A binder for this PhoU domain-containing protein from Bacillaceae faced a surface of mixed chemistry. Its helices put alanine, leucine, isoleucine and cysteine beside aspartate, glutamate and lysine, so side chains suited to burial lay next to charges that needed water or a polar partner.

The target sequence: MQGEEKLIKALYLCGEDCSSTAIEAFAAANAGEIELAHKKLKEADDSYNCGRAIQLSIIKDTDGKGYREKVLAENYLLLAMNMNNMVREYVRSL

The starting binder, a 113-residue nanobody: EVQLVESGGGVVQPGGSLRLSCVASRIISKLMVMAWYRQTPGNQRDWLATITLLGSTAYADSVKGRFTVSRDNAKNTVYLQMNSLRPEDTALYYCRDEINGYWGQGTLVTVSS

A model of the two together, with the target as the first chain:
Amino acid sequence: MQGEEKLIKALYLCGEDCSSTAIEAFAAANAGEIELAHKKLKEADDSYNCGRAIQLSIIKDTDGKGYREKVLAENYLLLAMNMNNMVREYVRSL
Amino acid sequence: EVQLVESGGGVVQPGGSLRLSCVASRIISKLMVMAWYRQTPGNQRDWLATITLLGSTAYADSVKGRFTVSRDNAKNTVYLQMNSLRPEDTALYYCRDEINGYWGQGTLVTVSS
């Protein structure tokens, strides 16, 4: 119940929250809802920060399947934040 | 200092429903990721469900479809709705702040006729 597997799942959920919320921010900006777009970008940032905090609490495993799953989840989180940053720059260009 | 307080436990018949609440003693930052666990005597705490800040959820197979976790950020509260309860669901139920590692003191659920 305190296994790193559960924390790795939470890390994935935080990354998914970040990227899907960034997409919602993009859609809001395209609909002219600029204040909503900014709110969504902030929520995506918060989701990234939640994932970051979980990432820091995970003890590094030895080489193995658990290690690969952790690295994949960490990369997913980073890609989600890059997407959020791209959407932020788009919104600023409006 | 953050304190987590579970409530809503009690005695319920098989097939019944119960709603647990977990209240934090003060508003926790937007970085909160919360989870529910349960424990029977002599066993490890079993993970049941996780809910993220924005409301995304994951469930253990043993409770999927019967238990639902939700949150009310204005009340700084997380809920566990338990339906179709079985005698094997009898346990001490805990909430946990997965970010900061805080545990509540637990609330007892007993499923018996």
């Amino acid at each position: 119940m305190q296994g790193e597997e559960k924390l790795i799942k939470a890390l994935y959920l935080c990354g998914e929250d970040c990227s899907s919320t960034a997409i919602e921010a993009f859609a809001a900006a395209n609909a002219g809802e600029i204040e909503l777009a900014h709110k969504k970008l902030k929520e995506a940032d918060d989701s990234y920060n939640c994932g970051r905090a979980i990432q820091l609490s995970i003890i590094k495993d030895t080489d193995g399947k658990g290690y690969r799953e952790k690295v994949l989840a960490e990369n997913y989180l980073l890609l989600a934040m890059n997407m959020n940053n791209m959407v932020r720059e788009y919104v600023r260009s409006l | 200092e953050v304190q987590l307080v579970e409530s809503g436990g009690g005695v319920v018949q098989p097939g019944g429903s119960l709603r647990l609440s977990c209240v934090a003693s003060r508003i926790i930052s937007k970085l909160m990721v919360m989870a529910w666990y349960r424990q029977t005597p002599g066993n490890q705490r079993d993970w049941l469900a996780t809910i993220t800040l924005l409301g995304s959820t994951a469930y253990a197979d043993s409770v999927k479809g019967r238990f639902t976790v939700s949150r009310d950020n204005a009340k700084n509260t997380v809920y566990l709705q338990m339906n179709s309860l079985r005698p094997e669901d009898t346990a001490l139920y805990y909430c946990r702040d997965e970010i900061n590692g805080y545990w509540g003191q637990g609330t007892l659920v007993t499923v018996s006729s």

Every structure and every effect on binding described here was computed, not measured. Numbering runs sequentially along each chain and follows no antibody scheme.

At the start, the binder's CDR2 loop set Thr52, Leu53, Leu54 and Ser56 against a patch formed by target Leu13, Asp17, Glu43 and Cys50. Binder Val33 in CDR1 and Ile99 in CDR3 met target Ile54, while framework Trp47 reached target Lys6. A script made each mutant from the best design so far, called the reference.

## Mutant 1: T52V

The predicted verdict on T52V was greatly improved binding. In CDR2, Thr52 had touched target Leu13 and hydrogen-bonded to Asp17. Valine, similar in shape but with a methyl replacing the hydroxyl, gave up that bond and nestled against target Ala10, Leu13 and Cys14. Binder Leu54 also picked up target Ser47. Nonpolar packing was apparently worth more here than the hydrogen bond, and this mutant became the reference.

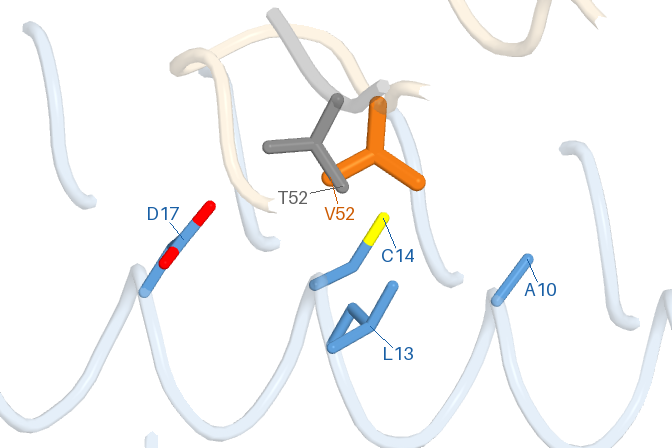
T52V, with the old side chain in gray, the new one in orange, and target Ala10, Leu13, Cys14 and Asp17 in blue. Here and below, any dashes link polar atoms that lie close in one sampled model; the text follows the consensus of the predictions, so the two can differ.

## Mutant 2: L53E+T57D+A58Y

Computed binding strength for L53E+T57D+A58Y was far lower than for the reference. Within CDR2, Leu53 had rested on target Asp46 and Cys50, Thr57 had grazed target Leu13, and Ala58 had met target Lys9. The mutant could not be placed reliably, so its contacts were unknown. A glutamate near target Asp46 may have been repelled, though that substitution was not tested alone.

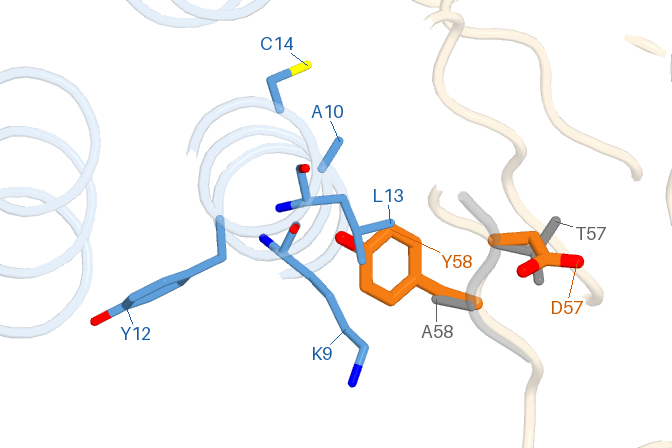
A58Y and T57D, overlaid on the earlier design's pose, with target Lys9, Tyr12 and Leu13.

## Mutant 3: V52A+G55Y+T57F

The V52A+G55Y+T57F mutant was predicted to bind much less tightly than the reference, and no dependable complex emerged. Alanine would fill less of the space that Val52 had occupied against target Ala10, Leu13 and Cys14. Meanwhile, large rings replaced CDR2 residues that had only brushed target Asp17 and Leu13. Lost packing and crowding were both plausible causes.

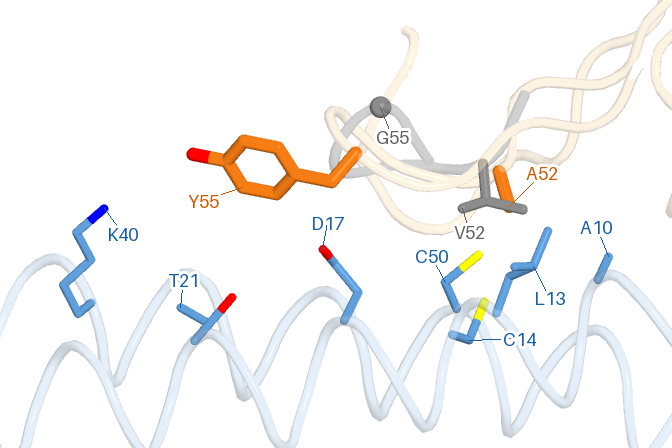
V52A and G55Y, with target Ala10, Leu13, Cys14 and Asp17.

## Mutant 4: L53I+L54Y+I99L

Placed in the reference, L53I+L54Y+I99L shifted modelled binding sharply for the worse. Ile53 lost leucine's hold on target Asp46 and Cys50, only skimming Asp17 and Ser47. Tyr54 kept target Glu43 and formed hydrogen bonds to Asp46 and, through its backbone, Asp17. Binder Gly55 and Ser56 added bonds to target Asp17, while Leu99 retained target Ala53 and Ile54. The new hydrogen bonds may not have repaid the packing lost at position 53.

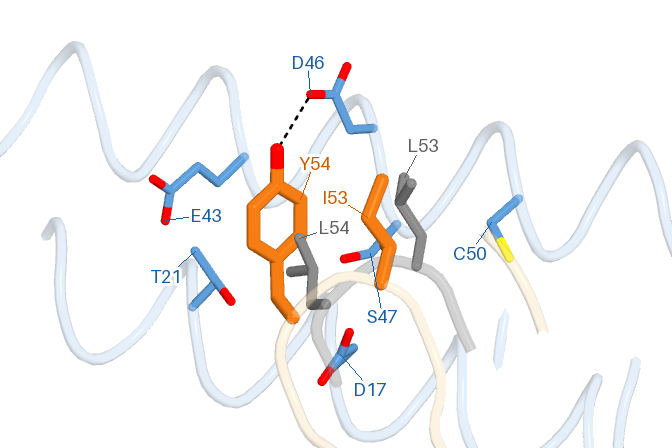
L54Y and L53I, with target Asp17, Glu43, Asp46, Ser47 and Cys50.

## Mutant 5: V52A+L53I+I99K

For V52A+L53I+I99K, the computed verdict was greatly reduced binding. With no trustworthy structure, only the old contacts offered clues. The substitutions shrank the CDR2 side chain facing target Leu13, reshaped the one on target Cys50, and put a charge where CDR3 had met target Ala53 and Ile54. Each could have disturbed a nonpolar contact.

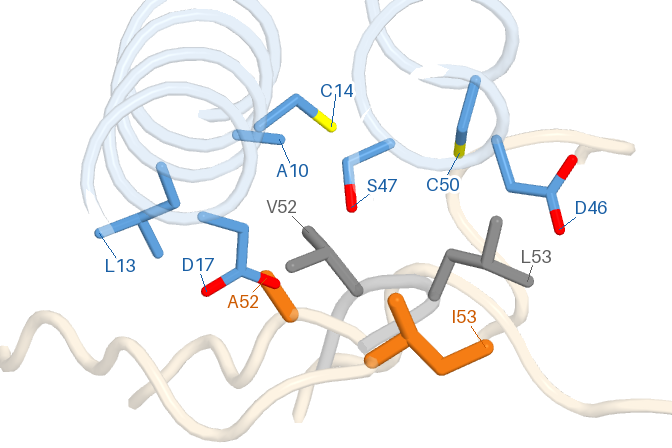
V52A and L53I, with target Ala10, Leu13, Cys14, Asp46 and Cys50.

## Mutant 6: E98W

Predicted binding strength for E98W fell far below that of the reference. Glu98 in CDR3 had made only glancing contact with target Lys6 and Leu7, yet replacing it left the binder without a settled position. Such light contact did not explain the loss. Perhaps the acid had complemented target Lys6, or the indole ring was too bulky.

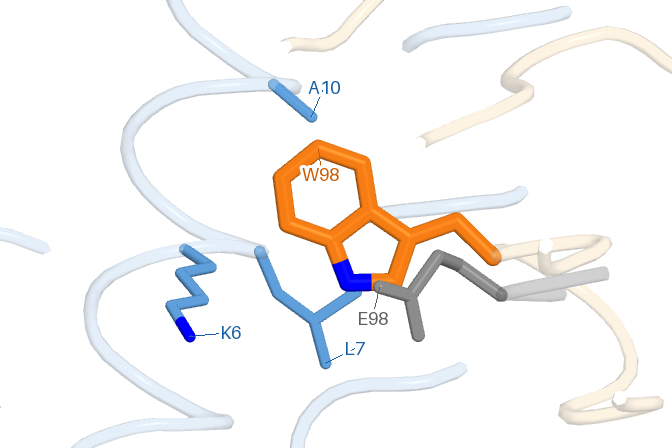
E98W, with target Lys6, Leu7 and Ala10.

## Mutant 7: L54G+A58Q+E98W

With L54G+A58Q+E98W, the binder was expected to hold the target much more weakly than the reference did. Glycine removed the CDR2 side chain that had lain along target Asp17, Glu43 and Ser47, and glutamine lengthened the one beside target Lys9. No reliable arrangement was found. Since E98W had been damaging alone, this said little about its companions.

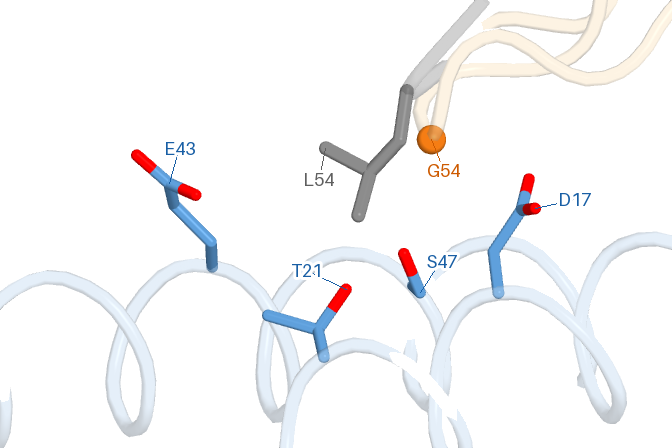
L54G, with target Asp17, Thr21, Glu43 and Ser47.

## Mutant 8: T50S+V52K+E98L

Introducing T50S+V52K+E98L into the reference moved predicted binding in a strongly unfavorable direction and left the new contacts uncertain. Binder Thr50 and Glu98 had been marginal, near target Ala10 and Lys6 respectively, whereas Val52 had sat against target Ala10, Leu13 and Cys14. A lysine charge in that nonpolar patch was a likely culprit, but an unproven one.

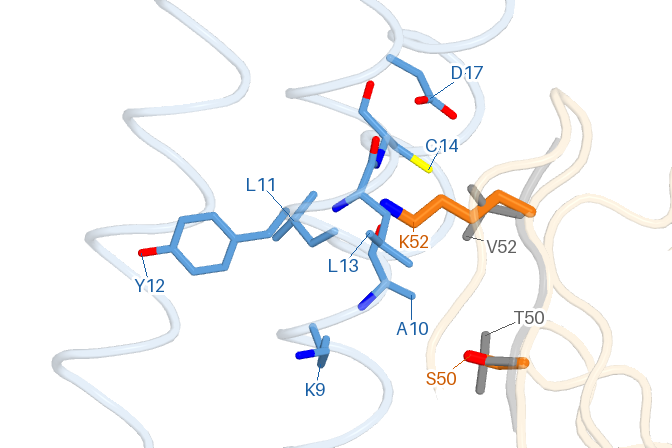
V52K and T50S, overlaid on the earlier design's pose, with target Ala10, Leu13, Cys14 and Asp17.

## Mutant 9: V52T+L53P+L54K

The modelled verdict on V52T+L53P+L54K was much weaker binding. Thr52 recovered its hydrogen bond to target Asp17 but lost Ala10 and Cys14, and Pro53 kept target Cys50 but lost Asp46. Lys54 left target Glu43 and Ser47 for a hydrogen bond to Thr21 and a salt bridge with Glu24, close to the like charge of target Lys40. Binder Tyr37 also bonded to target Lys6. Once more, polar gains seemed a poor trade for packing.

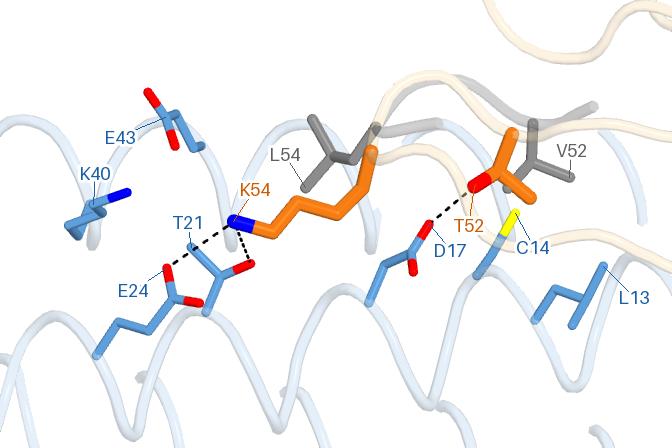
L54K and V52T, with target Leu13, Asp17, Thr21, Glu24 and Lys40.

## Mutant 10: M32P+L53S+L54R

Binding strength for M32P+L53S+L54R was computed to be far below the reference's, with no credible geometry for the complex. Met32 in CDR1 and Leu53 in CDR2 had both covered target Cys50, and proline and serine probably reduced that cover. Arginine might have suited target Asp17 and Glu43, where Leu54 had lain, but it did not rescue this combination.

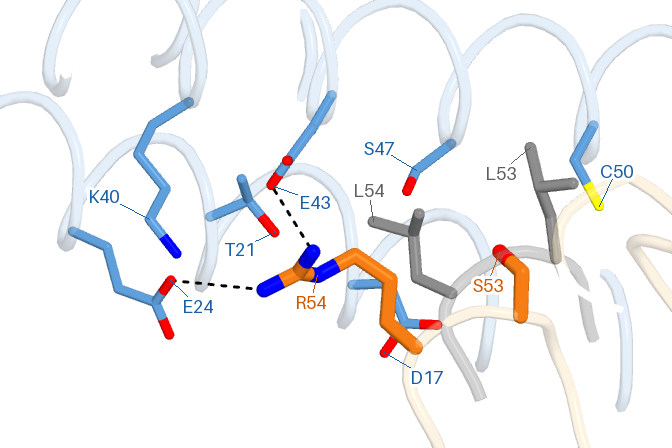
L54R and L53S, with target Asp17, Glu43, Ser47 and Cys50.

## Mutant 11: I28T+M32F+I99L

The I28T+M32F+I99L mutant was predicted to bind more tightly than the reference. Where Met32 had touched target Cys50, Phe32 spread across Asn49, Cys50 and Ala53. Leu99 preserved the contacts with target Ala53 and Ile54, CDR1 position 28 had no lasting contact before or after, and binder Tyr37 lost its contact with target Lys6.

The ring's broader coverage of the helix was the most visible explanation, although no mutant isolated it. All three substitutions joined T52V in the new reference.

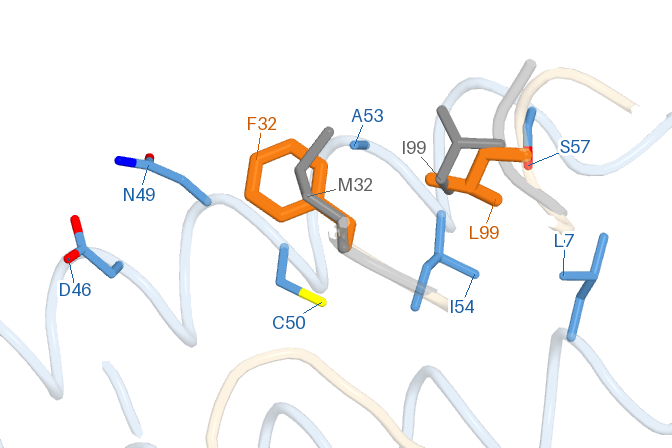
I99L and M32F, with target Asn49, Cys50, Ala53 and Ile54.

## Mutant 12: K30Y+S56K+L99F

Added to this reference, K30Y+S56K+L99F pushed computed binding steeply down. In CDR1, Tyr30 removed a like charge near target Lys42 but found no stable partner. Lys56 lay along target Leu13, Glu16 and Asp17, with a backbone hydrogen bond to Asp17 replacing serine's bond. Phe99 stayed on target Ala53 and Ile54.

Elsewhere, binder Val33 gained target Ala10, Leu54 gained target Thr21 and a backbone bond to Asp17, and Phe32 lost target Asn49. This suggested a shifted fit without revealing a clear cause.

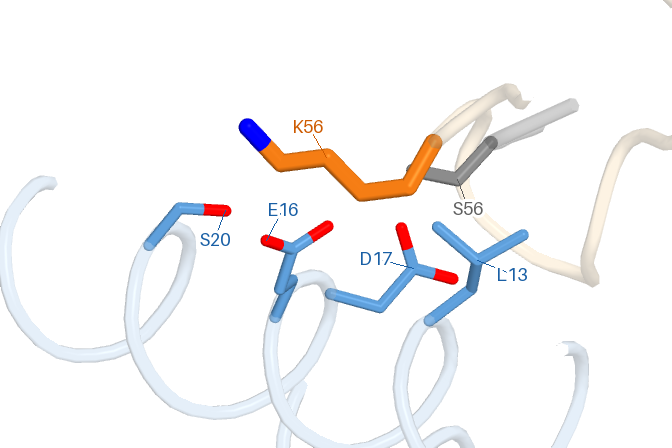
S56K, with target Leu13, Glu16, Asp17 and Ser20.

## Mutant 13: G55F

On G55F, the predicted verdict was a large loss of binding. Gly55 in CDR2 had only just reached target Asp17, and the mutant had no well-defined placement. Glycine permits backbone angles that other residues resist, so phenylalanine may have strained the loop or simply lacked room. Either reading also fitted the earlier mutant containing G55Y.

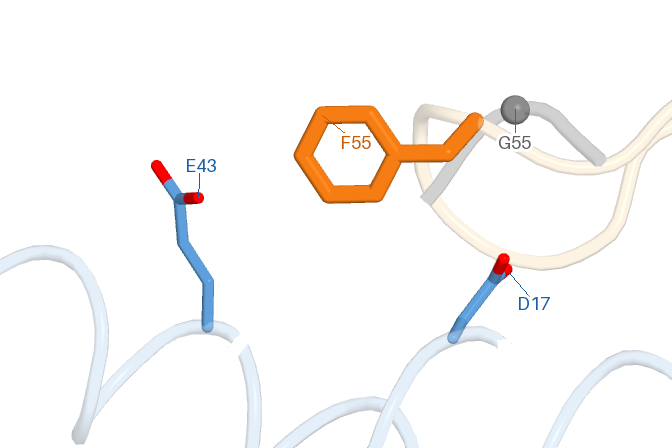
G55F, with target Asp17 and Glu43.

## Mutant 14: L53Y+L54R+L99I

Modelled binding strength for L53Y+L54R+L99I was much lower than for the reference. Tyr53 retained target Asp46 and Cys50, Ile99 added target Ser57, and binder Val52 gained target Cys50. Arg54 formed a salt bridge with target Glu43 but gave up leucine's contacts with Asp17 and Ser47. That loss may have mattered, though the contacts alone hardly accounted for so large a drop.

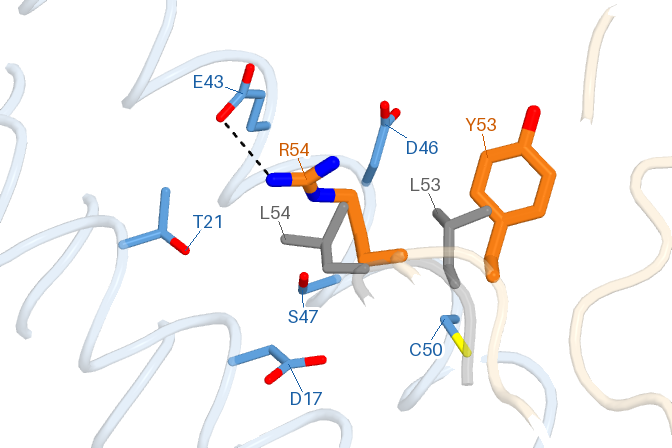
L54R and L53Y, with target Asp17, Glu43, Asp46, Ser47 and Cys50.

## Mutant 15: L31I

The L31I mutant was expected to bind about as tightly as the reference. Neither leucine nor isoleucine at this CDR1 position made persistent contact with the target, so exchanging the isomers presumably changed little at the interface. The reference kept Leu31.

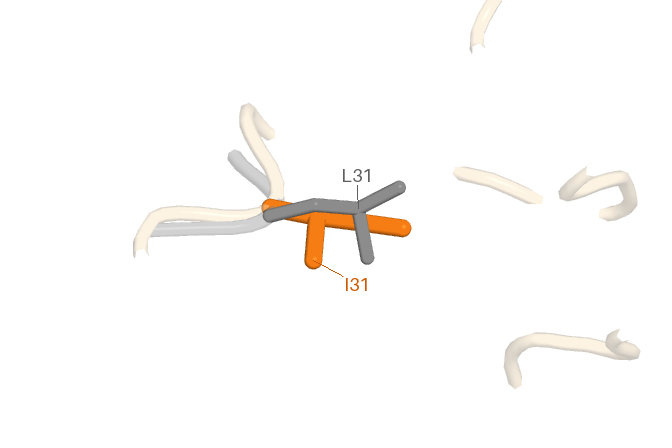
L31I, with no target residue near enough to be drawn.

## Mutant 16: F32E+S56T+L99I

Put into the reference, F32E+S56T+L99I made predicted binding far less favorable and yielded no convincing complex. Glutamate replaced the ring covering target Asn49, Cys50 and Ala53, where burying a charge would probably be costly. Threonine added a methyl where Ser56 had bonded to target Asp17, which may also have hurt. Isoleucine at binder position 99 had been accommodated in earlier references and seemed less suspect.

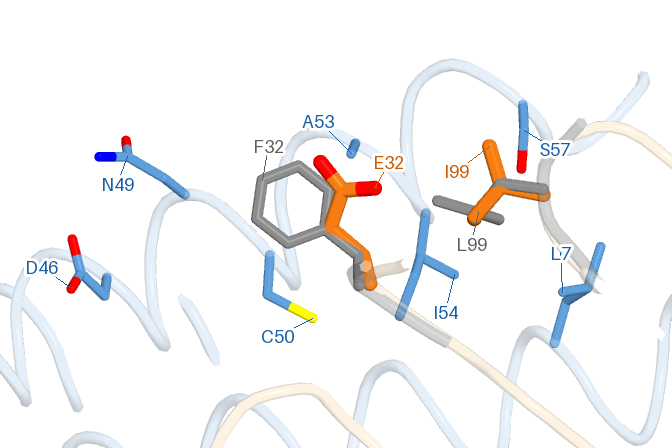
L99I and F32E, with target Asn49, Cys50, Ala53 and Ile54.

## Mutant 17: K30N+T57I+A58D

The computed verdict on K30N+T57I+A58D was improved binding. Asn30 had no regular partner, but it removed the CDR1 positive charge near target Lys42. In CDR2, Ile57 grazed target Leu13 as threonine had, and Asp58 kept alanine's contact with target Lys9. Better charge matching near both lysines was a reasonable inference, although no salt bridge appeared and the substitutions were not separated. All three were kept.

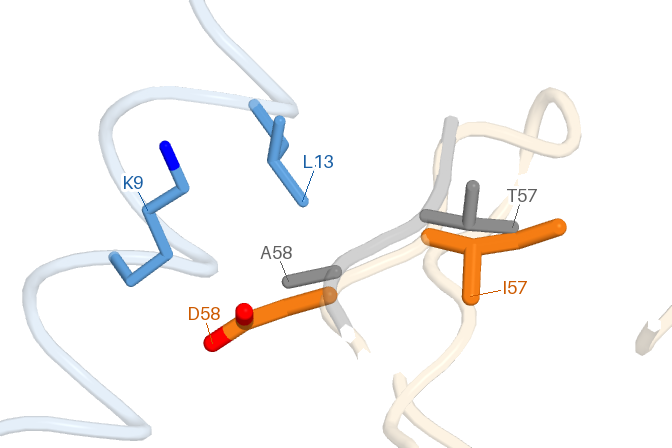
A58D and T57I, with target Lys9 and Leu13.

## What the target wanted

The best design overall carried I28T+K30N+M32F+T52V+T57I+A58D+I99L. It was predicted to bind far better than the starting nanobody, with a confidently modelled interface.

Its sequence: EVQLVESGGGVVQPGGSLRLSCVASRITSNLFVMAWYRQTPGNQRDWLATIVLLGSIDYADSVKGRFTVSRDNAKNTVYLQMNSLRPEDTALYYCRDELNGYWGQGTLVTVSS

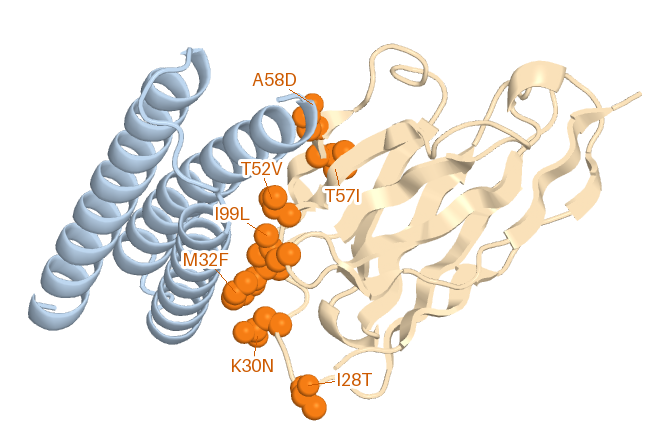
The whole final complex, with the target in pale blue, the binder in pale orange, and side chains that differ from the start as orange spheres.

The predictions favored nonpolar packing centered on CDR2. The clearest case was valine at binder position 52, against target Ala10, Leu13 and Cys14. Beside it, Leu53 covered target Asp46 and Cys50, Leu54 lay along target Asp17, Glu43 and Ser47, and Ser56 hydrogen-bonded to target Asp17. Every mutant replacing those leucines or the serine fared much worse, though always with other substitutions present.

Around this core, the favored design had an aromatic ring at position 32 over target Cys50, aliphatic side chains at 33 and 99 against target Ile54, and Trp47 on target Lys6. More tentatively, the predictions supported a neutral residue at binder position 30 and an acid at 58, where the binder had approached target lysines.

They argued against bulky rings in place of binder Gly55 or Glu98 and, on evidence from combined substitutions, against charges at positions 32, 52 to 54, 56 and 99. Above all, they favored preserving CDR2's close packing over exchanging it for extra hydrogen bonds or salt bridges.